Computed effects of heavy- and light-chain replacements in an antibody against translation initiation factor IF-1

The target is translation initiation factor IF-1 from Verrucomicrobiota; the sequence shown may be one domain of it.

Target sequence: MAREDAIKAEGSVVEALPNTVYRVELANGHQVMAHFKRRAMAREIRLVPGDKVILEMTPFDLSTGCIIWNQEKV

Starting antibody, heavy chain (HC) then light chain (LC), each numbered sequentially from its first residue: VH: QVQLVQSGAEVKKPGSSVKVSCKTSGGSFSTVNLNWVRQAPGQGPEWMGRVITVFDMINYAQKFQGRITITADKSTSTAYMELSSLTSEDTAIYYCARRNPKEKHLALAYWGQGTLVTVSS VL: QSVLTQPPSASGTPGQRVTISCSGSSSNIGSYGVNWYQHLPGTAPKLLMSSNDKRLSGVPARFSGSKSGTSASLAISGLRSEDEADYYCASPDRSTWEWVFGGGTKLTVL

Modelled complex:
């Protein structure tokens, strides 16, 4: 089953929260509670405020999403 | 208090179009996720499509693809649904509906009063 | 045809317990759970229950819900004449990104 109409949007991390959750702000100011799609990445990657990500959300709930990409640190 | 107020009942001829409005109040329209649902006599409700204003995103149910158009006017906090090529099978009550913006539950909690569209020759 | 399957009718006498079933799939009820609506002709549907078993404010405690896998149930105990209505189950569906509904159950209070 293709989920090609899932919402994908760029954002910046505003805050790291407990349980590997991040508050992410999109360019339009909308904030999303996001977590990495894969558990292994959630354990290995720690994001900080200002880090860039791409989120995937369902059209049913715009307040939560999955992180599917993050900018690598130098 | 969230309110959804729809346009009045319409009688249409087969082959014509209908445009139903839904004016929202008591919540932010800029972040609204507004859905259109119809219910024909003797049948269950049927989802038709949505507009998500924060992303200017519009989705249509596959059944209606090609003859439904959903739009939104942020300046008047009003959404519209237009259905073309009407047949008698389109006789139904048309609703706009949305989630409670203060709840996490995935449920359509607020509904407009409904707009009866009757398609007859 | 409705995506979710409900019995077309149910009945009971005042004071009895009645249940209404709803059958879906892994892409809807299995993924997101079920919502229940009470619907009286000429009015908009009224949301009774969300997330399987969470009653909305003002809904009597005699209404309860449950889910098992891809199926769900609404139960009404202490049945009253004002419970006579149409009842619909609903759910989001991740395979289509649509909201899906049952065909409805007409509850008659004898």
């Amino acid at each position: 089953m293709a989920r090609e109409d899932a919402i994908k949007a760029e954002g910046s991390v505003v805050e790291a929260l407990p349980n590997t959750v991040y508050r992410v702000e999109l360019a339009n100011g909308h904030q999303v509670m996001a977590h990495f799609k894969r558990r292994a990445m959630a354990r290995e990657i720690r994001l900080v405020p200002g880090d860039k990500v791409i989120l995937e959300m369902t059209p049913f709930d715009l307040s939560t999403g999955c992180i599917i990409w993050n900018q690598e640190k130098v | 208090q969230v309110q959804l107020v729809q346009s009045g009942a319409e009688v249409k001829k087969p082959g014509s179009s209908v445009k139903v409005s839904c004016k929202t109040s008591g919540g932010s329209f800029s972040t609204v996720n507004l859905n259109w649902v119809r219910q024909a006599p003797g049948q269950g409700p049927e989802w038709m499509g949505r507009v998500i204003t924060v992303f200017d995103m519009i989705n249509y149910a596959q059944k209606f693809q090609g003859r439904i158009t959903i739009t939104a006017d942020k300046s008047t906090s009003t959404a519209y649904m237009e259905l073309s090529s009407l047949t008698s099978e389109d006789t139904a009550i048309y609703y706009c509906a949305r989630r409670n913006p203060k709840e996490k539950h995935l449920a359509l909690a607020y509904w407009g009063q409904g707009t009866l569209v009757t398609v007859s020759s | 045809q409705s995506v979710l399957t409900q019995p077309p009718s149910a009945s009971g006498t005042p004071g009895q317990r009645v249940t209404i079933s709803c059958s879906g799939s892994s892409s809807n009820i299995g993924s997101y759970g079920v919502n229940w609506y009470q619907h009286l002709p000429g009015t908009a549907p009224k949301l009774l229950m969300s997330s399987n078993d969470k009653r909305l404010s003002g809904v009597p405690a005699r209404f309860s819900g449950s889910k098992s896998g891809t199926s769900a149930s609404l139960a009404i105990s202490g049945l009253r004449s004002e419970d006579e209505a149409d009842y619909y189950c609903a759910s989001p569906d991740r395979s289509t990104w649509e909201w899906v509904f049952g065909g409805g159950t007409k509850l008659t209070v004898l």

Structures and outcomes alike come from a structure prediction model, not from measurement, and may not reflect real binding.

The first mutant combines HC leucine 106 to histidine, in CDR-H3, with LC tyrosine 32 to alanine, in CDR-L1. In the starting antibody, HC Leu106 rests against target Phe60 and Asp61, and LC Tyr32 against target Phe60. As a variant of the running best, the double replacement is predicted to be a far weaker binder of the target. The model gives no reliable placement for either new residue. Alanine lacks the aromatic ring that covered target Phe60, which may contribute, but the two changes cannot be separated. The starting antibody remains the running best.

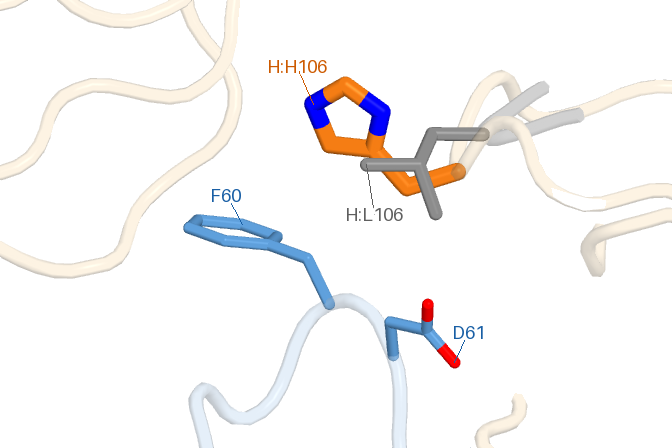
HC leucine 106 to histidine near target Phe60 and Asp61, with the old side chain in gray, the new one in orange and the target residues in blue. The close-ups each come from a single predicted structure, whose polar contacts are dashed; a bond that most other predictions lack is treated as absent in the text.

The next mutant carries HC asparagine 59 to aspartate, in CDR-H2, and LC threonine 96 to serine, in CDR-L3. HC Asn59 makes only marginal contact with target Pro59, and LC Thr96 is similarly marginal at target Asp5. Bearing both substitutions, the binder is predicted to bind the target more strongly. HC Asp59 now forms a salt bridge with target Arg3, while LC Ser96 lies against target Met1 and shares a backbone-to-backbone hydrogen bond with target Ala2. HC Met57 also reaches target Arg3, and LC Glu98 reaches target Ala2. The new pairing of opposite charges probably helps, although the serine may share the credit. Both replacements are carried forward.

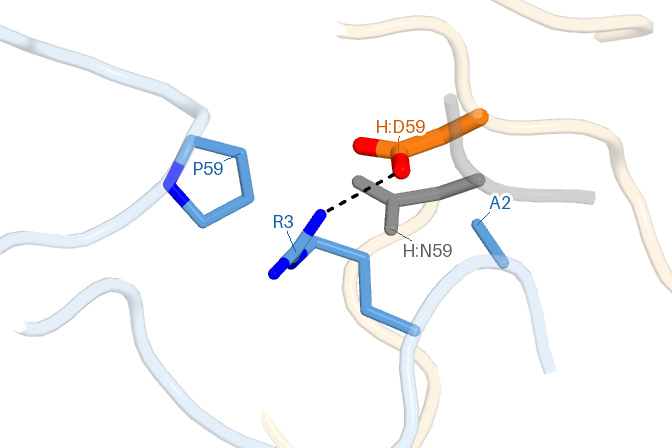
HC asparagine 59 to aspartate, shown with target Ala2, Arg3 and Pro59.

Four heavy-chain replacements follow: threonine 53 to leucine and methionine 57 to leucine in CDR-H2, and arginine 99 to lysine and lysine 104 to alanine in CDR-H3. HC Thr53 and Lys104 have no steady target contact. HC Met57 touches target Arg3 and Ile7, and HC Arg99 pairs with target Asp61 while its side chain hydrogen-bonds to the backbone of target Phe60. Engagement of the target by this variant is predicted to intensify. HC Lys99 keeps the salt bridge to target Asp61 but not the hydrogen bond, HC Leu57 keeps only target Ile7, HC Ala104 comes marginally close to target Asp61, and HC Leu53 stays clear of the target. These contacts do not explain the gain. All four replacements are carried forward.

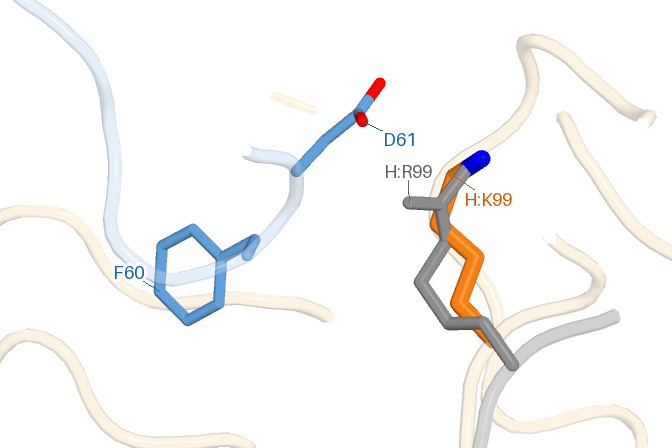
HC arginine 99 to lysine, shown with target Phe60 and Asp61.

The next mutant pairs HC leucine 106 to tryptophan, in CDR-H3, with LC proline 92 to methionine, in CDR-L3. HC Leu106 lies on target Phe60 and Asp61, and LC Pro92 on target Phe60. Against the target, this pair is predicted to make for a much worse binder. Neither new side chain is placed with confidence, so the contacts offer no explanation. Tryptophan is much bulkier than leucine and may not fit, but the methionine could equally be at fault. The running best is unchanged.

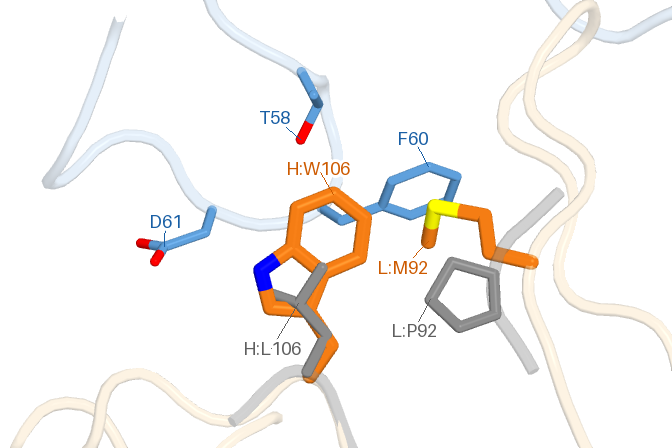
HC leucine 106 to tryptophan and LC proline 92 to methionine, laid onto the earlier design's pose, with target Thr58, Phe60 and Asp61.

Two CDR-H2 replacements come next: HC phenylalanine 55 to arginine and HC aspartate 59 to tryptophan. HC Phe55 sits against target Ala9, Leu26, Met57 and Leu62, and HC Asp59 holds its salt bridge with target Arg3. Once both are introduced, the binder is predicted to become far weaker. HC Arg55 retains only target Leu62, and HC Trp59 turns to target Ile7 and Pro59. A charged side chain is a poor match for a largely hydrophobic patch, and tryptophan cannot replace the lost salt bridge; either could plausibly account for the drop. Neither is kept.

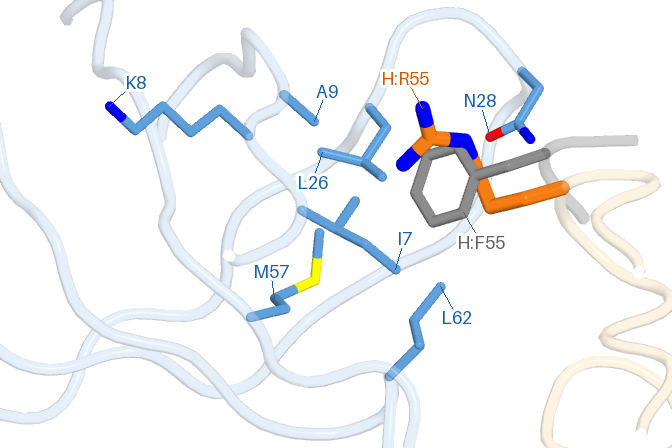
HC phenylalanine 55 to arginine, shown with target Ile7, Lys8, Ala9, Leu26, Asn28, Met57 and Leu62.

This mutant joins HC phenylalanine 55 to isoleucine and HC aspartate 59 to asparagine, in CDR-H2, with LC proline 92 to valine and LC tryptophan 97 to methionine, in CDR-L3. The two heavy-chain residues have the contacts just described, and LC Pro92 touches target Phe60. LC Trp97 spans target Arg3, Asp5, Ala6, Thr58, Pro59 and Phe60. The binder bearing all four is predicted to underperform the running best by a wide margin. No new contact can be read reliably. Losing the broad aromatic surface of LC Trp97 and the charge of HC Asp59 may both matter, but the set does not divide the blame. The running best stands.

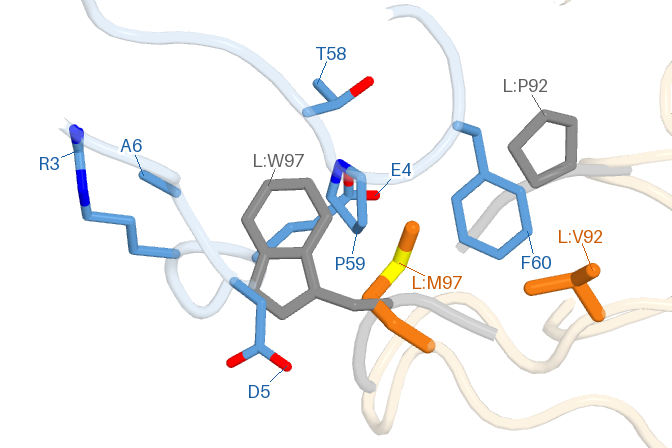
LC tryptophan 97 to methionine and LC proline 92 to valine, shown with target Arg3, Glu4, Asp5, Ala6, Thr58, Pro59 and Phe60.

Four heavy-chain residues change in the next mutant: arginine 50 to tyrosine and phenylalanine 55 to valine in CDR-H2, and lysine 99 to asparagine and leucine 106 to methionine in CDR-H3. HC Arg50 lies on target Pro59, HC Phe55 on its hydrophobic patch, HC Lys99 pairs with target Asp61, and HC Leu106 covers target Phe60 and Asp61. As a variant of the running best, this combination is predicted to be a far weaker binder of the target. HC Tyr50 and Met106 keep the old contacts, while HC Val55 reaches only target Ile7 and HC Asn99 just grazes target Phe60. HC Val54 gains target Leu62. The neutral asparagine cannot maintain the salt bridge, one likely contributor among four changes. None is kept.

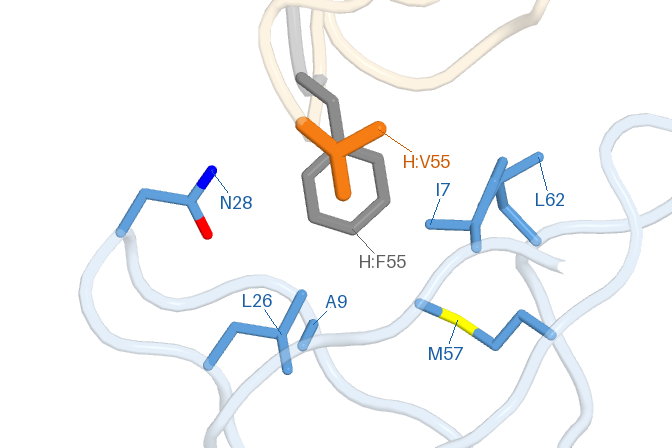
HC phenylalanine 55 to valine, shown with target Ile7, Ala9, Leu26, Asn28, Met57 and Leu62.

The next set is HC isoleucine 52 to threonine and phenylalanine 55 to proline in CDR-H2, HC leucine 106 to glutamine in CDR-H3, and LC serine 96 to threonine in CDR-L3. HC Ile52 touches target Pro59 and Leu62; HC Phe55 and Leu106 keep their hydrophobic contacts, and LC Ser96 its place beside target Met1 and Ala2. Bearing these substitutions, the binder is predicted to bind the target far less strongly. The replacements have no dependable placement. Threonine and glutamine put polar groups where hydrophobic side chains had been, a plausible but unisolated cause. The running best is retained.

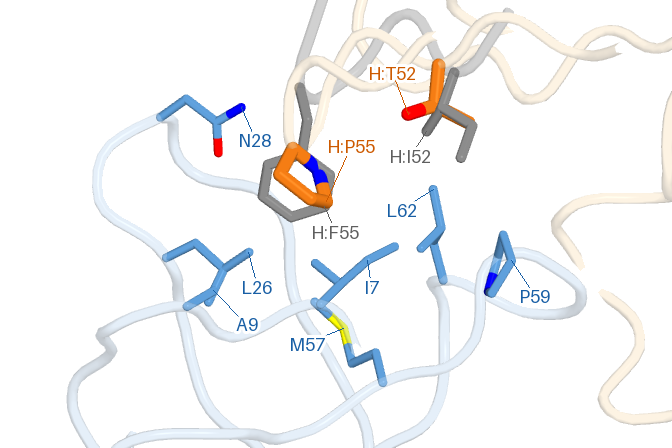
HC phenylalanine 55 to proline and HC isoleucine 52 to threonine, shown with target Ile7, Ala9, Leu26, Asn28, Met57, Pro59 and Leu62.

Two tyrosines enter CDR-H2 next: HC valine 54 to tyrosine and HC aspartate 59 to tyrosine. HC Val54 hydrogen-bonds through its backbone to target Asn28 and rests on target His30, while HC Asp59 pairs with target Arg3. Engagement of the target by this variant is predicted to wane sharply. HC Tyr54 stays with target Asn28 and His30, now with its side chain hydrogen-bonded to the backbone of Asn28, but HC Tyr59 touches target Pro59 instead of Arg3. Loss of the salt bridge is the likelier contact-based reason, though HC Tyr54 is not cleared. Neither replacement is kept.

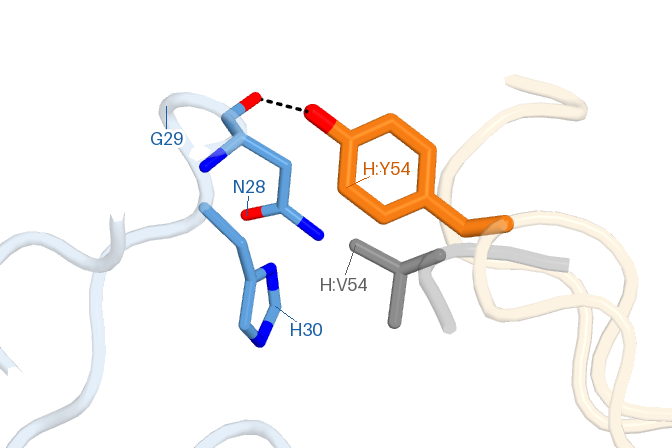
HC valine 54 to tyrosine, shown with target Asn28, Gly29 and His30.

The next mutant has HC leucine 34 to valine, in CDR-H1, and HC leucine 106 to aspartate, in CDR-H3. HC Leu34 has no steady target contact; HC Leu106 lies against target Phe60 and Asp61. Against the target, the pair is predicted to make for a much worse binder. HC Val34 still makes no steady contact, whereas HC Asp106 sits close to target Asp61, where like charges should repel. That is the probable main cause, though an indirect effect of valine remains possible. The running best is unchanged.

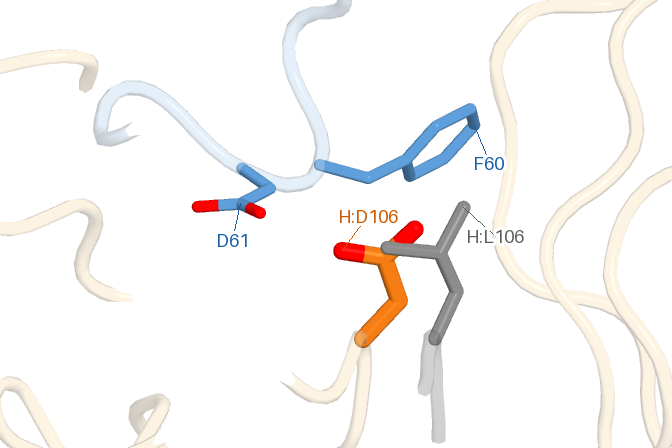
HC leucine 106 to aspartate, shown with target Phe60 and Asp61.

HC arginine 50 to isoleucine, in CDR-H2, now accompanies LC glutamate 98 to tyrosine, in CDR-L3. HC Arg50 rests on target Pro59 and LC Glu98 on target Ala2. Once both are introduced, the binder is predicted to become far weaker. HC Ile50 scarcely reaches target Pro59, while LC Tyr98 still touches target Ala2. Nearby, HC Val54 gains target Leu62 and HC Phe55 loses it. These modest shifts do not explain so large a decline. Both replacements are dropped.

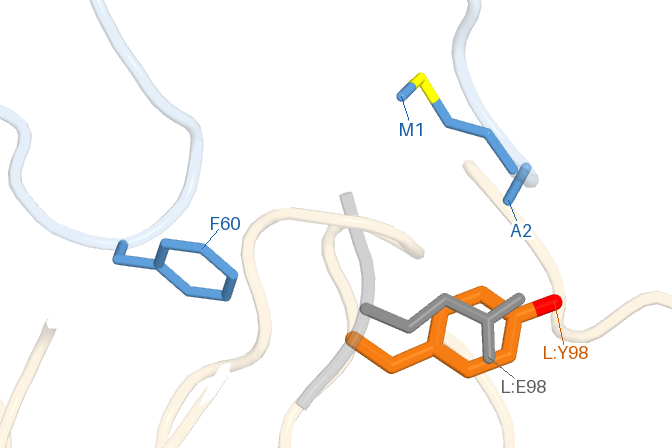
LC glutamate 98 to tyrosine, shown with target Met1, Ala2 and Phe60.

The next mutant combines HC phenylalanine 55 to isoleucine, in CDR-H2, with HC leucine 106 to glycine, in CDR-H3. The old residues cover the patch around target Leu26 and Leu62, and target Phe60 and Asp61, respectively. The binder bearing both is predicted to underperform the running best by a wide margin. Neither position is modelled reliably. Glycine has no side chain with which to replace leucine's hydrophobic contact, a reasonable partial explanation. The running best stands.

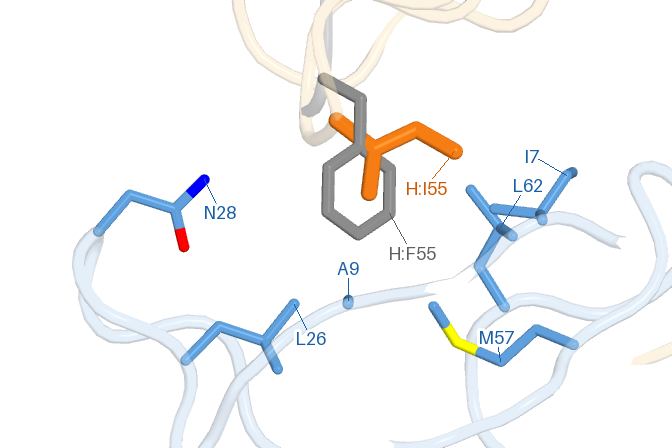
HC phenylalanine 55 to isoleucine, shown with target Ile7, Ala9, Leu26, Asn28, Met57 and Leu62.

Four more heavy-chain replacements are combined: asparagine 33 to glycine in CDR-H1, with arginine 50 to glycine, phenylalanine 55 to tyrosine and aspartate 59 to glutamate in CDR-H2. The side chain of HC Asn33 hydrogen-bonds to the backbone of target Pro59, which HC Arg50 also touches; HC Phe55 and Asp59 retain their earlier roles. As a variant of the running best, this set is predicted to be a far weaker binder of the target. No new contact is reliable. The two glycines remove both side chains that had met target Pro59, which may be costly, but tyrosine and glutamate cannot be judged separately. None is kept.

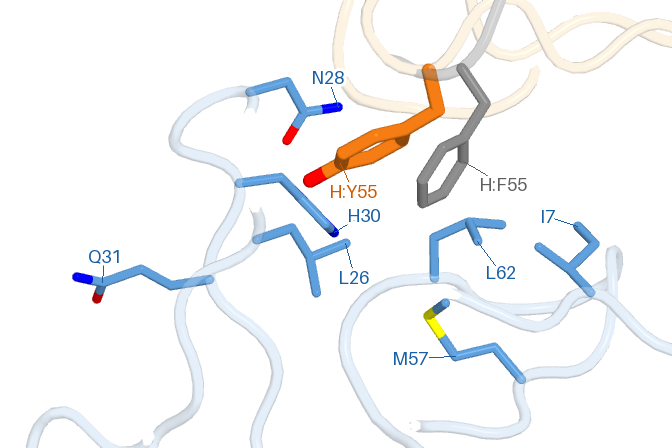
HC phenylalanine 55 to tyrosine, laid onto the earlier design's pose, with target Ile7, Leu26, Asn28, His30, Gln31, Met57 and Leu62.

HC valine 32 to glycine, in CDR-H1, is next paired with HC phenylalanine 55 to leucine, in CDR-H2. HC Val32 has no steady target contact, and HC Phe55 touches target Ala9, Leu26, Met57 and Leu62. Bearing both substitutions, the binder is predicted to bind the target more strongly. HC Gly32 remains without contact, and HC Leu55 keeps only target Leu62, while HC Gln62 in the framework gains target Met1. Leucine preserves hydrophobic character, but the fewer contacts at position 55 do not explain the improvement. Both replacements are carried forward.

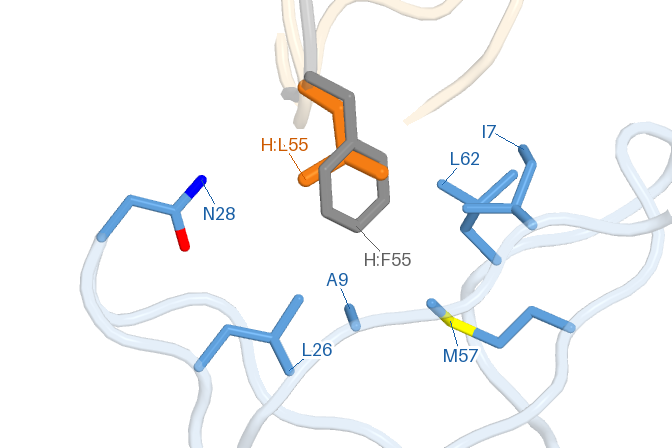
HC phenylalanine 55 to leucine, shown with target Ile7, Ala9, Leu26, Asn28, Met57 and Leu62.

The next CDR-H2 pair is HC arginine 50 to phenylalanine and HC aspartate 59 to serine. HC Arg50 lies on target Pro59, and HC Asp59 pairs with target Arg3. Engagement of the target by this variant is predicted to wane sharply. HC Phe50 covers target Pro59 and Phe60, but HC Ser59 scarcely meets target Arg3. HC Val54 and Leu55 gain target Leu62 and Ile7, while HC Trp47, Ile52 and Leu57 lose target Ala2, Pro59 and Ile7. Serine's lack of charge is a likely factor, but the phenylalanine may also disturb the surroundings. The running best is unchanged.

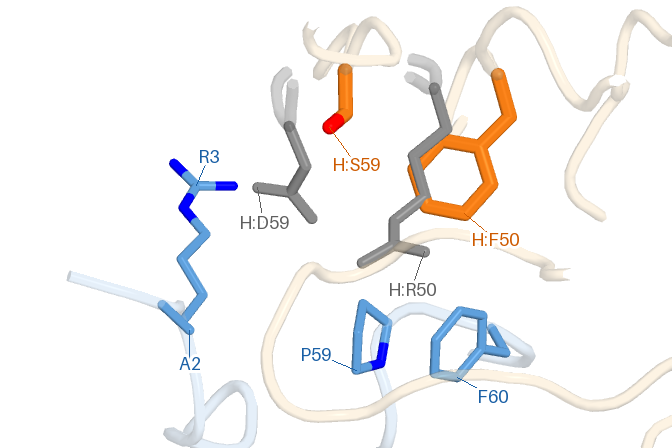
HC arginine 50 to phenylalanine and HC aspartate 59 to serine, shown with target Ala2, Arg3, Pro59 and Phe60.

Four CDR-H2 replacements are then made together: HC arginine 50 to tyrosine, leucine 55 to glutamate, leucine 57 to phenylalanine and aspartate 59 to glycine. The old residues contact target Pro59, Leu62, Ile7 and Arg3, respectively. Against the target, the set is predicted to make for a much worse binder. Its new contacts cannot be trusted. Glutamate brings charge to a hydrophobic contact and glycine removes the partner of target Arg3, so either may contribute. None is kept.

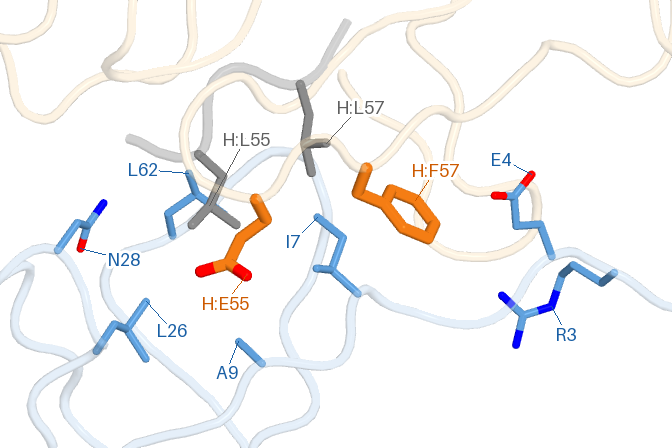
HC leucine 55 to glutamate and HC leucine 57 to phenylalanine, shown with target Arg3, Glu4, Ile7, Ala9, Leu26, Asn28 and Leu62.

Another mutant joins HC aspartate 59 to glutamate, in CDR-H2, with LC tryptophan 99 to isoleucine, in CDR-L3. HC Asp59 pairs with target Arg3, and LC Trp99 lies on target Phe60. Once both are introduced, the binder is predicted to become far weaker. Neither new residue has a dependable placement. Glutamate retains the negative charge but is longer, and isoleucine lacks the aromatic ring; which matters more is unresolved. Neither is kept.

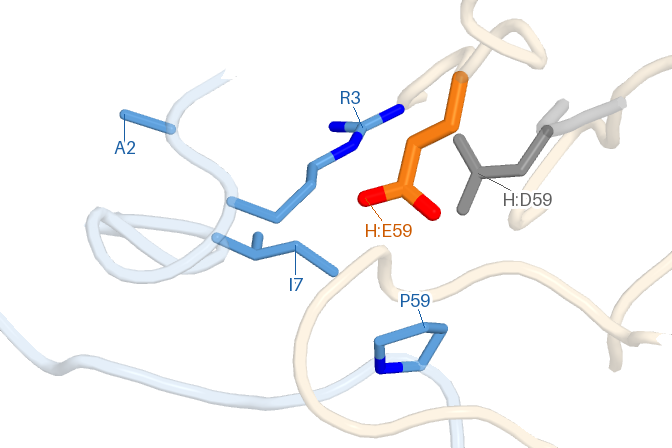
HC aspartate 59 to glutamate, shown with target Ala2, Arg3, Ile7 and Pro59.

The overall best is therefore the antibody with HC glycine 32, leucine 53, leucine 55, leucine 57, aspartate 59, lysine 99 and alanine 104, and LC serine 96. It is predicted to bind far better than the starting antibody.

Sequence of the overall best, HC then LC: VH: QVQLVQSGAEVKKPGSSVKVSCKTSGGSFSTGNLNWVRQAPGQGPEWMGRVILVLDLIDYAQKFQGRITITADKSTSTAYMELSSLTSEDTAIYYCARKNPKEAHLALAYWGQGTLVTVSS VL: QSVLTQPPSASGTPGQRVTISCSGSSSNIGSYGVNWYQHLPGTAPKLLMSSNDKRLSGVPARFSGSKSGTSASLAISGLRSEDEADYYCASPDRSSWEWVFGGGTKLTVL

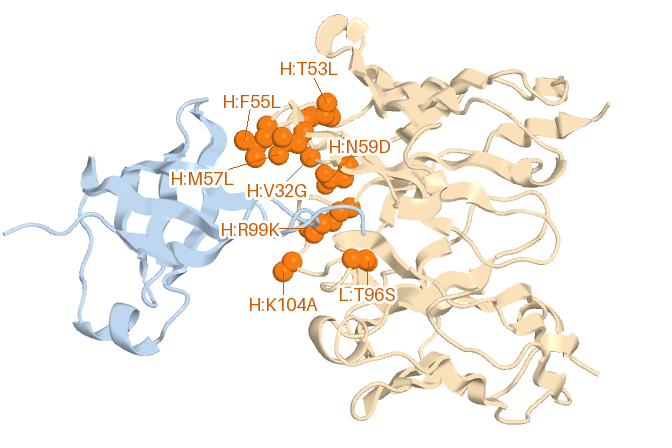
The whole final complex, with the target in pale blue, the binder in pale orange and the side chains that differ from the start as orange spheres.

Taken together, the predictions favor a binder that matches both charge and hydrophobic surface on this target. At HC position 59, aspartate suits target Arg3; every tested departure from it accompanies a large predicted loss, including glutamate, so negative charge alone may not suffice. At HC position 99, a positive side chain suits target Asp61: arginine and lysine both appear in favored designs, whereas asparagine appears only in a poor one. HC position 106 favors leucine against target Phe60 and Asp61, and aspartate there looks especially unsuitable.

HC position 55 favors a hydrophobic side chain, with leucine in the best design and phenylalanine before it. Hydrophobicity is not enough, however, since isoleucine and valine occur only in poor combinations, and the charged replacements fare no better. HC Arg50 and Asn33, which meet target Pro59, are best retained, as are HC Ile52 and Leu57 on their hydrophobic contacts. In the light chain, the predictions favor keeping the aromatic residues Tyr32, Trp97 and Trp99, together with Pro92, around target Phe60. Because every mutant carries more than one replacement, these preferences describe combinations and do not prove the effect of any single residue.